Researcher: The target is a bacterial pyridoxamine 5'-phosphate oxidase N-terminal domain-containing protein.

Target sequence: MSAIDDVTKPIETTDGLRELYPQPTERAALKCLPSLDAHCRSFIALSPLVVVGTSTSEGADVSPRGDAPGFVQVLDDHTLMIPDRPGNNRIDTMSNLMANPQVGLLFMIPGVNETLRVNGMARVSTDQAHLERGAFNGRLPKTCMIVDVREAYLHCGKALIRSKLWDEKTKIERTRLPTLGEMVNDQTKDRSANPLTNEQANAWIEESYSKRLY

Starting minibinder: SIREAFAPDQERLKALLARIVAEGDTDALAMIARMDWYARPGDEDGIRAMMRTLVYQIKALRKKTRGSRFEGGLAEMLRRVEEILEEDRRRRQ

Predicted structure:
């Protein structure tokens, strides 16, 4: 029995939701576009960060992707390209796309509280023309995600305003959390055949961050 | 330094790209934003990485602007970026 089954006053229809929430203003409804206008394309061009949402019947996943501004390329007003970069070889996002091509994208620009949501269908490509567009420092990515854009709209900045995400005072001392190596060691050491010391794990991660970003 | 070697050509490229941005081109806008993003690091390797990436980006932009008034300027900037990268490689041996 999950905590979801404990809900005693659920809302189970869109009409039920509208009893609590009025219809959006005309402006809010009309700003959802079927393609990328010039403002959407500029937002993407300035963005160094996107969160990619995928799902299957078994569950949902979100993954950040980050690079220099405009690393997500606008090929035309219905098409985006996201080059793949080295990671931990789990490939969860690409695996989900094999079963379900639906994708949700959330673009953010440091210093801008508004965000851009882009939804559509994605495929993983190894076409040479795509790989060449995704080149960094003379190296081609192994794959590129090609997104057929179905809708796009700008989100208001309230979430980022409330969180003060871009305020310098919001930044924490990094030591308020253990290092990634320490946290992962704590999660895995009892199940690992060859556990690492914290020092070894930290060194491996530092090398990965300095030498294998691309 | 490679930053100093590229600086005058970088300003010329940004000026050319700004004219292309005025016609609504987002590839040109992203290229400017990327160059600005690298402006602070003082990182010679970062500048090299940016310039190697510009080679691909200029080539793609040239294909899109073939026959336009921008074609010649983009061809010249590609040649300059490649020359500076080659001179830098030679000096570092």
């Amino acid at each position: 029995m999950s905590a979801i089954d404990d809900v005693t006053k659920p809302i189970e229809t869109t009409d039920g939701l509208r009893e609590l929430y009025p219809q959006p203003t005309e402006r809010a409804a009309l700003k959802c576009l079927p393609s990328l206008d010039a403002h959407c394309r500029s937002f993407i061009a300035l963005s160094p960060l996107v969160v990619v949402g995928t799902s299957t019947s078994e569950g949902a996943d979100v993954s950040p992707r980050g690079d220099a501004p405009g690393f997500v390329q606008v090929l035309d007003d219905h098409t985006l390209m996201i080059p793949d970069r080295p990671g931990n070889n789990r490939i969860d996002t690409m695996s989900n796309l094999m079963a379900n091509p639906q994708v949700g994208l959330l673009f953010m620009i440091p210093g801008v509280n508004e965000t851009l949501r882009v939804n559509g269908m994605a495929r993983v490509s190894t076409d040479q023309a795509h790989l060449e567009r995704g080149a960094f420092n003379g190296r081609l990515p192994k794959t590129c995600m090609i997104v057929d854009v179905r809708e796009a709209y700008l989100h208001c900045g309230k979430a980022l305003i409330r969180s003060k995400l871009w305020d310098e005072k919001t930044k924490i001392e990094r030591t308020r959390l253990p290092t990634l190596g320490e946290m992962v060691n704590d999660q895995t050491k009892d199940r690992s055949a060859n556990p690492l010391t914290n020092e070894q794990a930290n060194a491996w991660i530092e090398e990965s961050y300095s030498k294998r970003l691309y | 330094s490679i930053r100093e070697a590229f600086a005058p050509d970088q300003e010329r490229l940004k000026a050319l790209l700004a004219r292309i941005v005025a016609e609504g081109d987002t590839d040109a806008l992203a290229m400017i934003a990327r160059m600005d993003w690298y402006a602070r690091p003082g990182d010679e390797d970062g500048i090299r990485a940016m310039m190697r990436t510009l080679v691909y980006q200029i080539k793609a932009l040239r294909k899109k602007t073939r026959g336009s008034r921008f074609e010649g300027g983009l061809a010249e900037m590609l040649r300059r970026v490649e020359e500076i990268l080659e001179e830098d490689r030679r000096r570092r041996q």

Modeller: Every structure and outcome here reflects how a prediction model sees the interface, and none is a laboratory measurement.

Researcher: With the starting design as the reference, how does A33D/A49T fare?

Modeller: It is a large predicted loss. In the reference, binder A33 on helix 2 grazes target A45, L46 and P69, while A49 on helix 3 rests against target F136 and N137. The candidate cannot be placed reliably, so its contacts are unknown. A charge beside a nonpolar patch or a branched residue in a tight space could each be responsible.

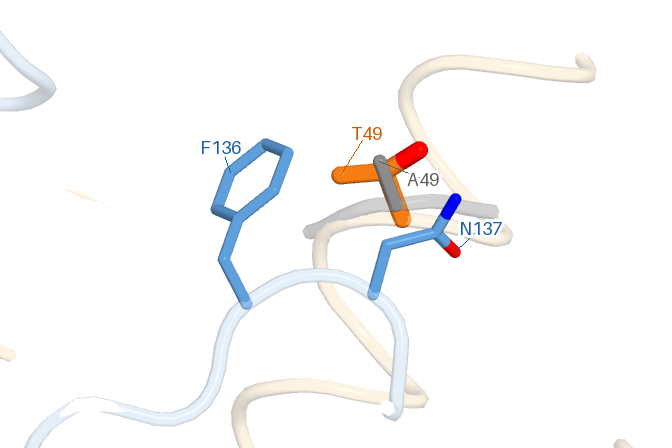
A49T beside target F136 and N137, with the old side chain gray, the new one orange and target residues blue. Only one of the repeated predictions is pictured each time, with dashes for its possible hydrogen bonds; the description keeps to bonds found in a majority of the models.

Researcher: What about T53V?

Modeller: It is predicted to bind worse. Binder T53 lies against target F136 and hydrogen bonds to the backbone of N137. Valine has a similar shape and still meets F136, but lacks the hydroxyl for that bond. Binder A49 also loses target F136 and N137, and binder Y56 loses target E132, suggesting that the bond helps seat helix 3.

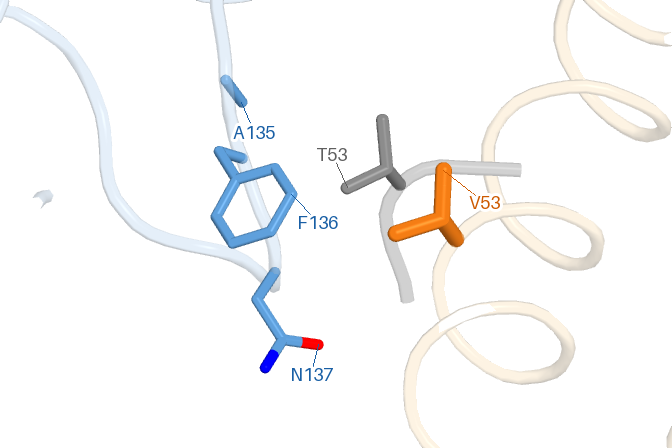
T53V with target A135, F136 and N137.

Researcher: And R34Q, on helix 2?

Modeller: That gives a predicted gain and becomes the reference. Arginine meets target A68 and hydrogen bonds to the backbone of P69 and G70. Glutamine gives up the G70 bond, keeps the rest and also nestles against P69. Binder Y38 gains contact with target F136 as binder T53 loses it. A shorter, uncharged side chain may fit this loop more comfortably.

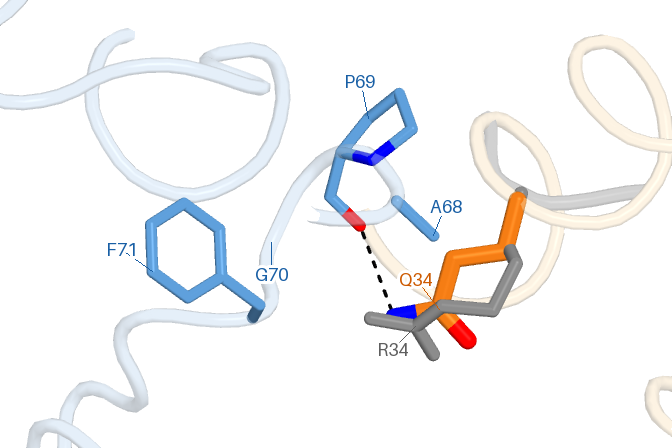
R34Q with target A68, P69, G70 and F71.

Researcher: How does T26F/Y56M compare?

Modeller: It underperforms badly in silico. Binder T26 touches target R41 and V74, whereas phenylalanine meets target A38, R41 and S42. Binder Y56 spreads across target E132, A135, G138 and L140, but methionine finds no lasting partner. The salt bridge from binder D27 to target R133 disappears too. Losing the broad tyrosine ring looks costly, though the two changes cannot be separated.

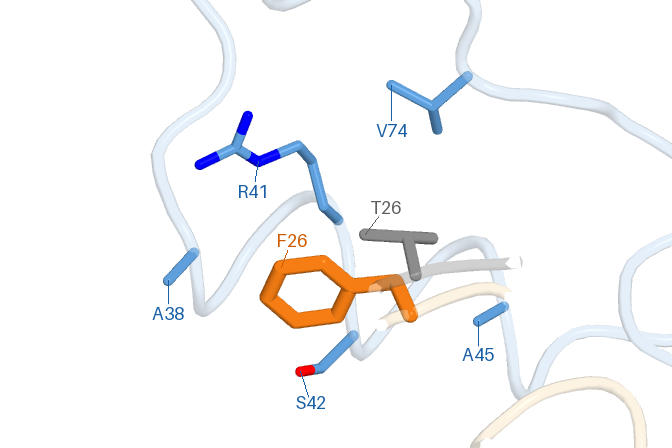
T26F with target A38, R41, S42, A45 and V74.

Researcher: What happens with Q34F/A60F?

Modeller: This candidate outperforms the reference in silico, and both changes carry forward. Binder F34 trades glutamine's hold on target P69 for contact with F136, while staying against A68. Binder A60 has no regular partner, but F60 reaches target R133, and aromatic rings often pair well with arginine. Binder T53 also regains target F136. Either new ring, or both, could account for the result.

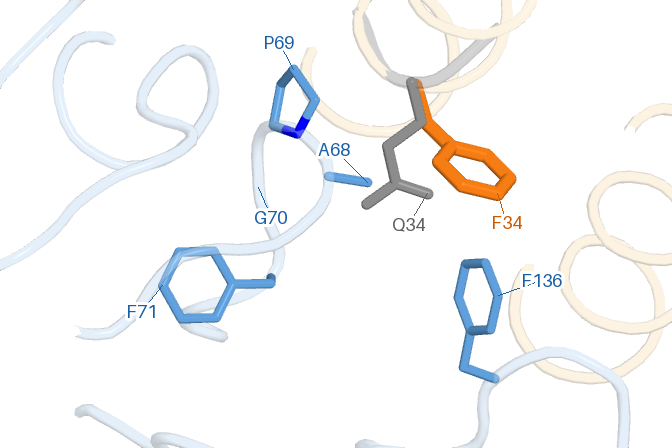
Q34F with target A68 through F71 and F136.

Researcher: What does T53S do?

Modeller: It brings a predicted loss. Like threonine, serine touches target F136 and bonds to the N137 backbone, so the contacts do not explain it. Taken with the valine result, it suggests that this position benefits from both threonine's hydroxyl and its methyl group.

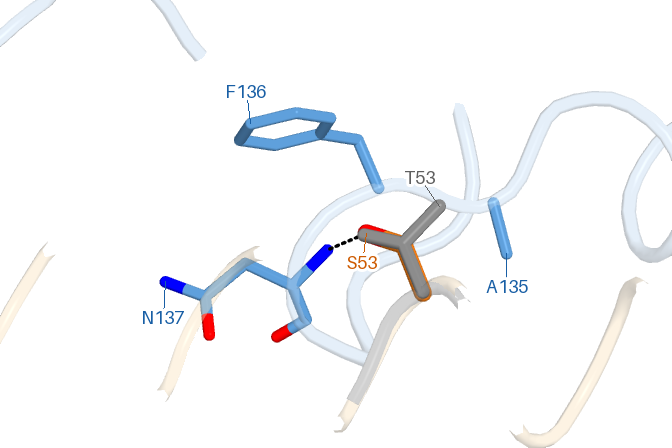
T53S with target A135, F136 and N137.

Researcher: And next door, R52Y?

Modeller: Predicted binding is about the same, so the reference stays. Binder R52 both leans on target N137 and hydrogen bonds to it. Tyrosine keeps the contact without the bond, and binder T26 picks up target V74. That particular hydrogen bond appears dispensable.

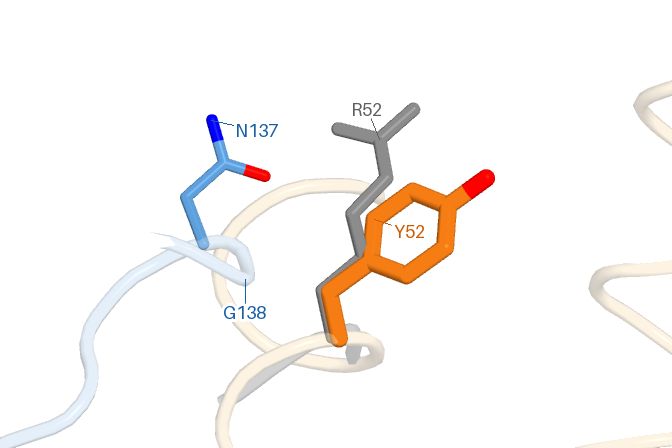
R52Y with target N137 and G138.

Researcher: How does D27S come out?

Modeller: It underperforms in silico. Binder D27 forms a salt bridge with target R133, while the short, neutral serine only brushes R133 and V74. The likely cost is the missing negative charge opposite the arginine.

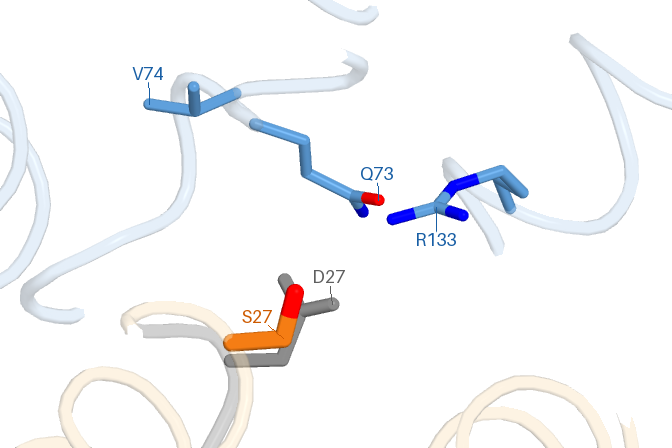
D27S with target Q73, V74 and R133.

Researcher: What about the charge reversal R48E?

Modeller: It is roughly level in silico and is not kept. Either side chain only skims target N137, which may be why the charge matters so little. Binder T26 adds contact with target V74, and binder Y56 with target G138, without evident benefit.

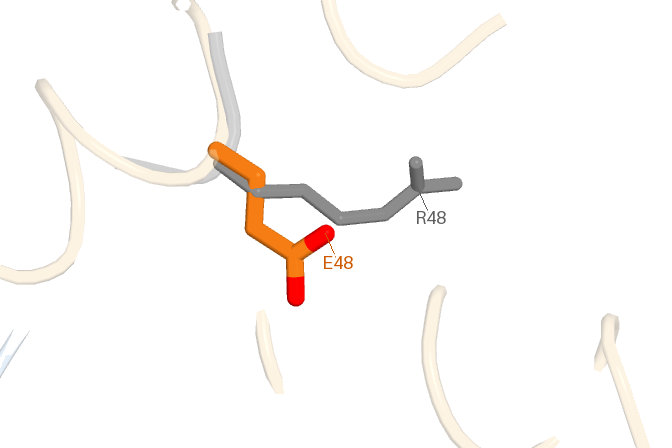
R48E on the binder, with no target residue near enough to be drawn.

Researcher: And A49F/R52Y?

Modeller: The pair is predicted to bind far worse. Binder F49 keeps alanine's contacts with target F136 and N137 and extends to Y214. Binder Y52 again touches target N137 without bonding, and binder Y56 gains target G138. Since R52Y alone is neutral, A49F is the likely cause. The ring may be too bulky for helix 3 to sit well against this loop, despite its extra contact.

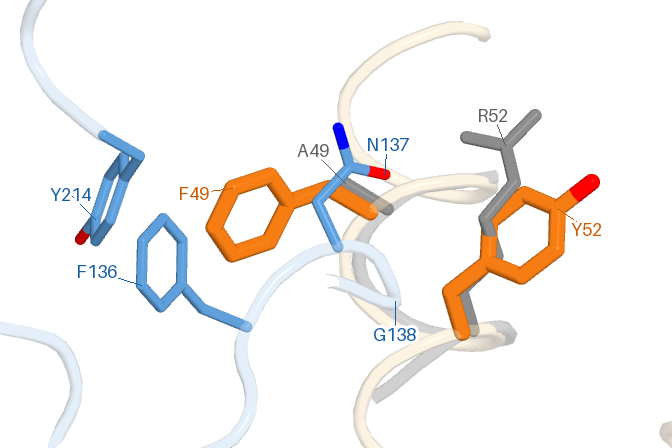
A49F/R52Y with target F136, N137, G138 and Y214.

Researcher: Where does F34Y/F60R land?

Modeller: At a large predicted loss. Binder Y34 meets target A68 and F136, as phenylalanine does. Binder R60 still lies along target R133, but now puts positive charge beside positive charge. Binder T53 loses target F136, and binder Y56 loses target E132 and L140. Repulsion unsettling helix 3 is plausible, though the added hydroxyl at binder position 34 may also contribute.

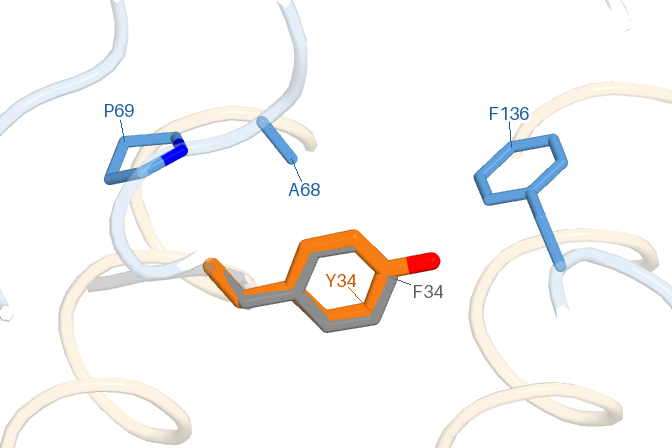
F34Y with target A68, P69 and F136.

Researcher: What is the effect of A30V?

Modeller: It underperforms by a wide margin in silico. Binder A30 sits against target A45. Valine keeps that contact and reaches target G70, but neighbouring binder L29 comes away from target L46. The space probably suits only a small residue, and valine's branching is also less favorable in a helix.

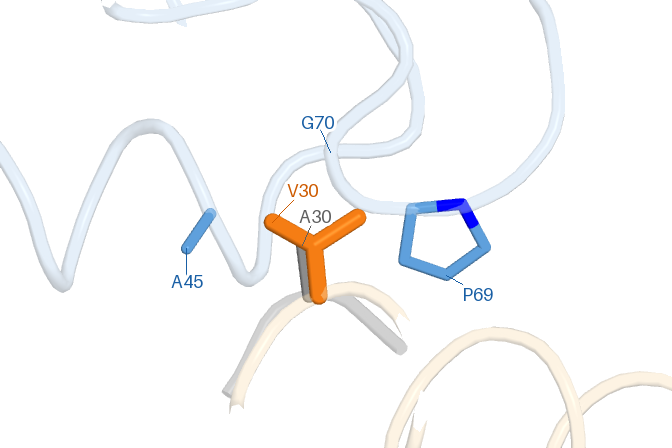
A30V with target A45, P69 and G70.

Researcher: And A33G?

Modeller: That is predicted to bind worse. Alanine lightly touches target A45, L46 and P69, and glycine retains only a faint contact with P69. The methyl group may fill a little nonpolar space, and glycine's flexibility may also weaken helix 2.

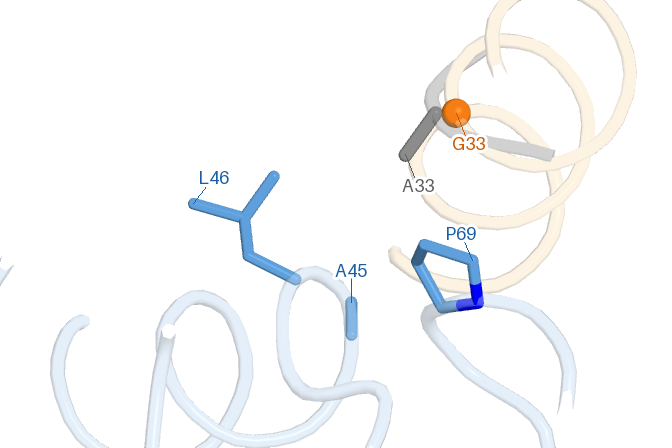
A33G with target A45, L46 and P69.

Researcher: How about R52P?

Modeller: The predicted loss is large. Proline gives up arginine's hydrogen bond to target N137 and hardly reaches that residue. Binder A49 loses target F136 and N137, and binder A30 loses target A45. Because tyrosine drops the same bond harmlessly, the likelier cause is distortion of helix 3 by proline, which lacks the backbone NH that a helix uses.

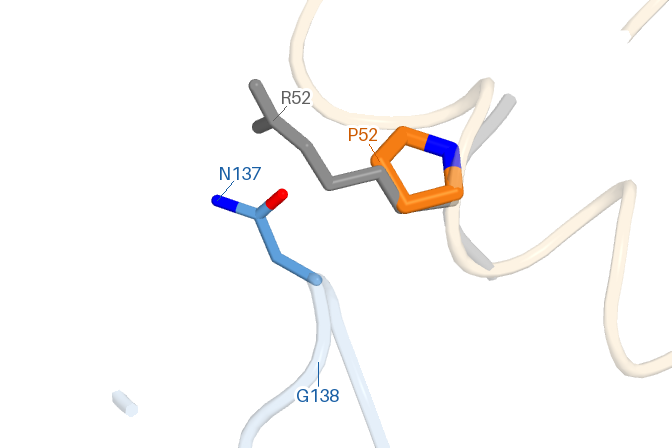
R52P with target N137 and G138.

Researcher: What does P41L give?

Modeller: A predicted gain, making this the new reference. Neither proline nor leucine holds a contact with the target here, and although binder T26 gains target V74, the contacts offer no direct explanation. Replacing proline may help helix 2 keep its shape.

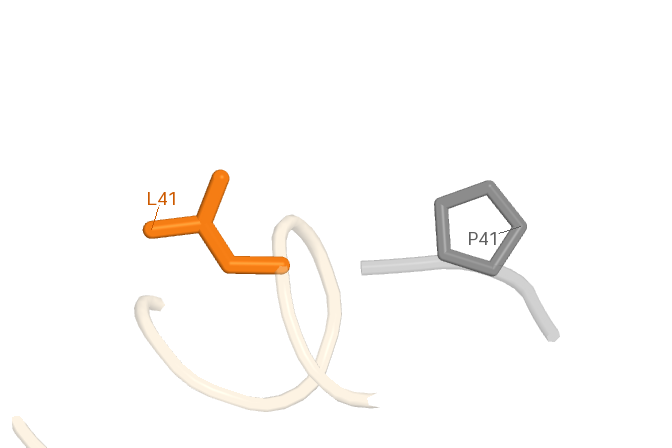
P41L, with the old binder laid onto the new pose and no target residue near enough to be drawn.

Researcher: And F34Q/E44D?

Modeller: Predicted binding is essentially unchanged, and the reference stands. Glutamine keeps target A68 and exchanges F136 for contact and a backbone hydrogen bond with P69. Binder Y38 shifts from target F136 to A68, and neither acid at binder position 44 engages the target. Glutamine and phenylalanine thus both seem workable. That hints that A60F drives the earlier Q34F/A60F gain, although no candidate isolates it.

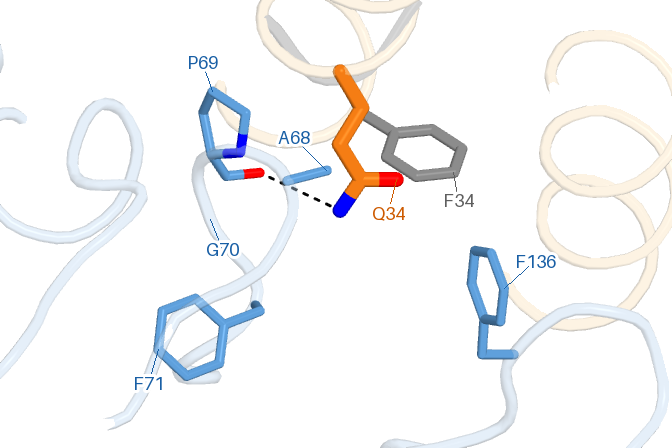
F34Q with target A68 through F71 and F136.

Researcher: How does A49E/T53W fare?

Modeller: It is predicted to bind much worse. Both new side chains still touch target F136, but glutamate loses alanine's contact with N137, and tryptophan loses threonine's bond to that residue's backbone. Binder R52 no longer rests against target N137, binder Y38 loses target F136, and binder T26 loses target V74. The larger residues probably crowd the loop, but the blame cannot be divided between them.

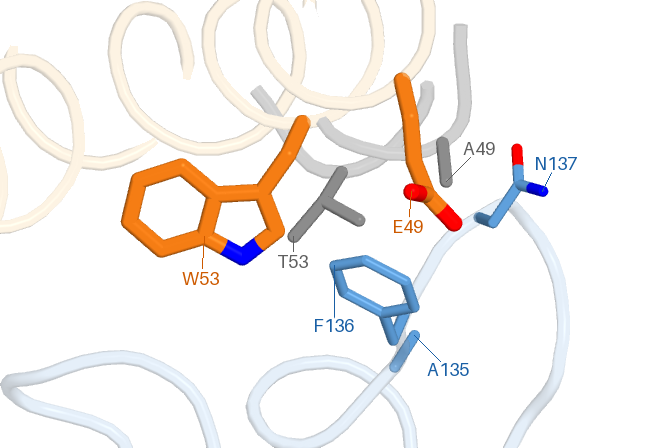
A49E/T53W with target A135, F136 and N137.

Researcher: Which candidate is best overall?

Modeller: The one carrying R34F/P41L/A60F relative to the start. It is predicted to bind far better than the starting design, and its interface is modelled with confidence.

Final sequence: SIREAFAPDQERLKALLARIVAEGDTDALAMIAFMDWYARLGDEDGIRAMMRTLVYQIKFLRKKTRGSRFEGGLAEMLRRVEEILEEDRRRRQ

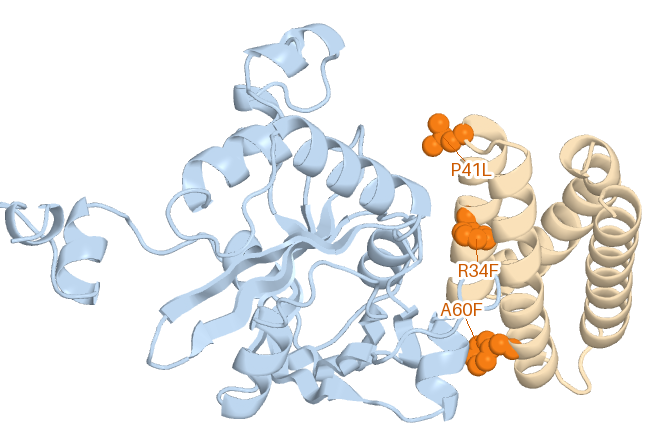
The whole final complex, with the target pale blue, the binder pale orange and side chains that differ from the start as orange spheres.

Researcher: What does this target want from a binder?

Modeller: On binder helix 2, the predictions favor an acid at 27 facing target R133, and alanines at 30 and 33 near target A45. Binder position 34 takes phenylalanine or glutamine against target A68, and leucine is preferred to proline at 41. The best design also sets T26 against target R41 and V74, L29 against target S42 and A45, W37 against target A68 and P69, and Y38 against target F136, though none of these is varied alone.

On helix 3, they favor a small alanine at 49 and threonine at 53, both beside target F136 and N137, with the threonine bonding to the backbone. Binder position 52 accepts arginine or tyrosine, and 48 accepts either charge. Paired changes also point to aromatic rings at 56, over target A135 and L140, and at 60, against target R133.

The predictions argue against extra bulk at binder positions 30 and 49, glycine at 33 and proline at 52. With less certainty, they also disfavor an acid at 33, a large ring at 53 and a positive charge facing target R133.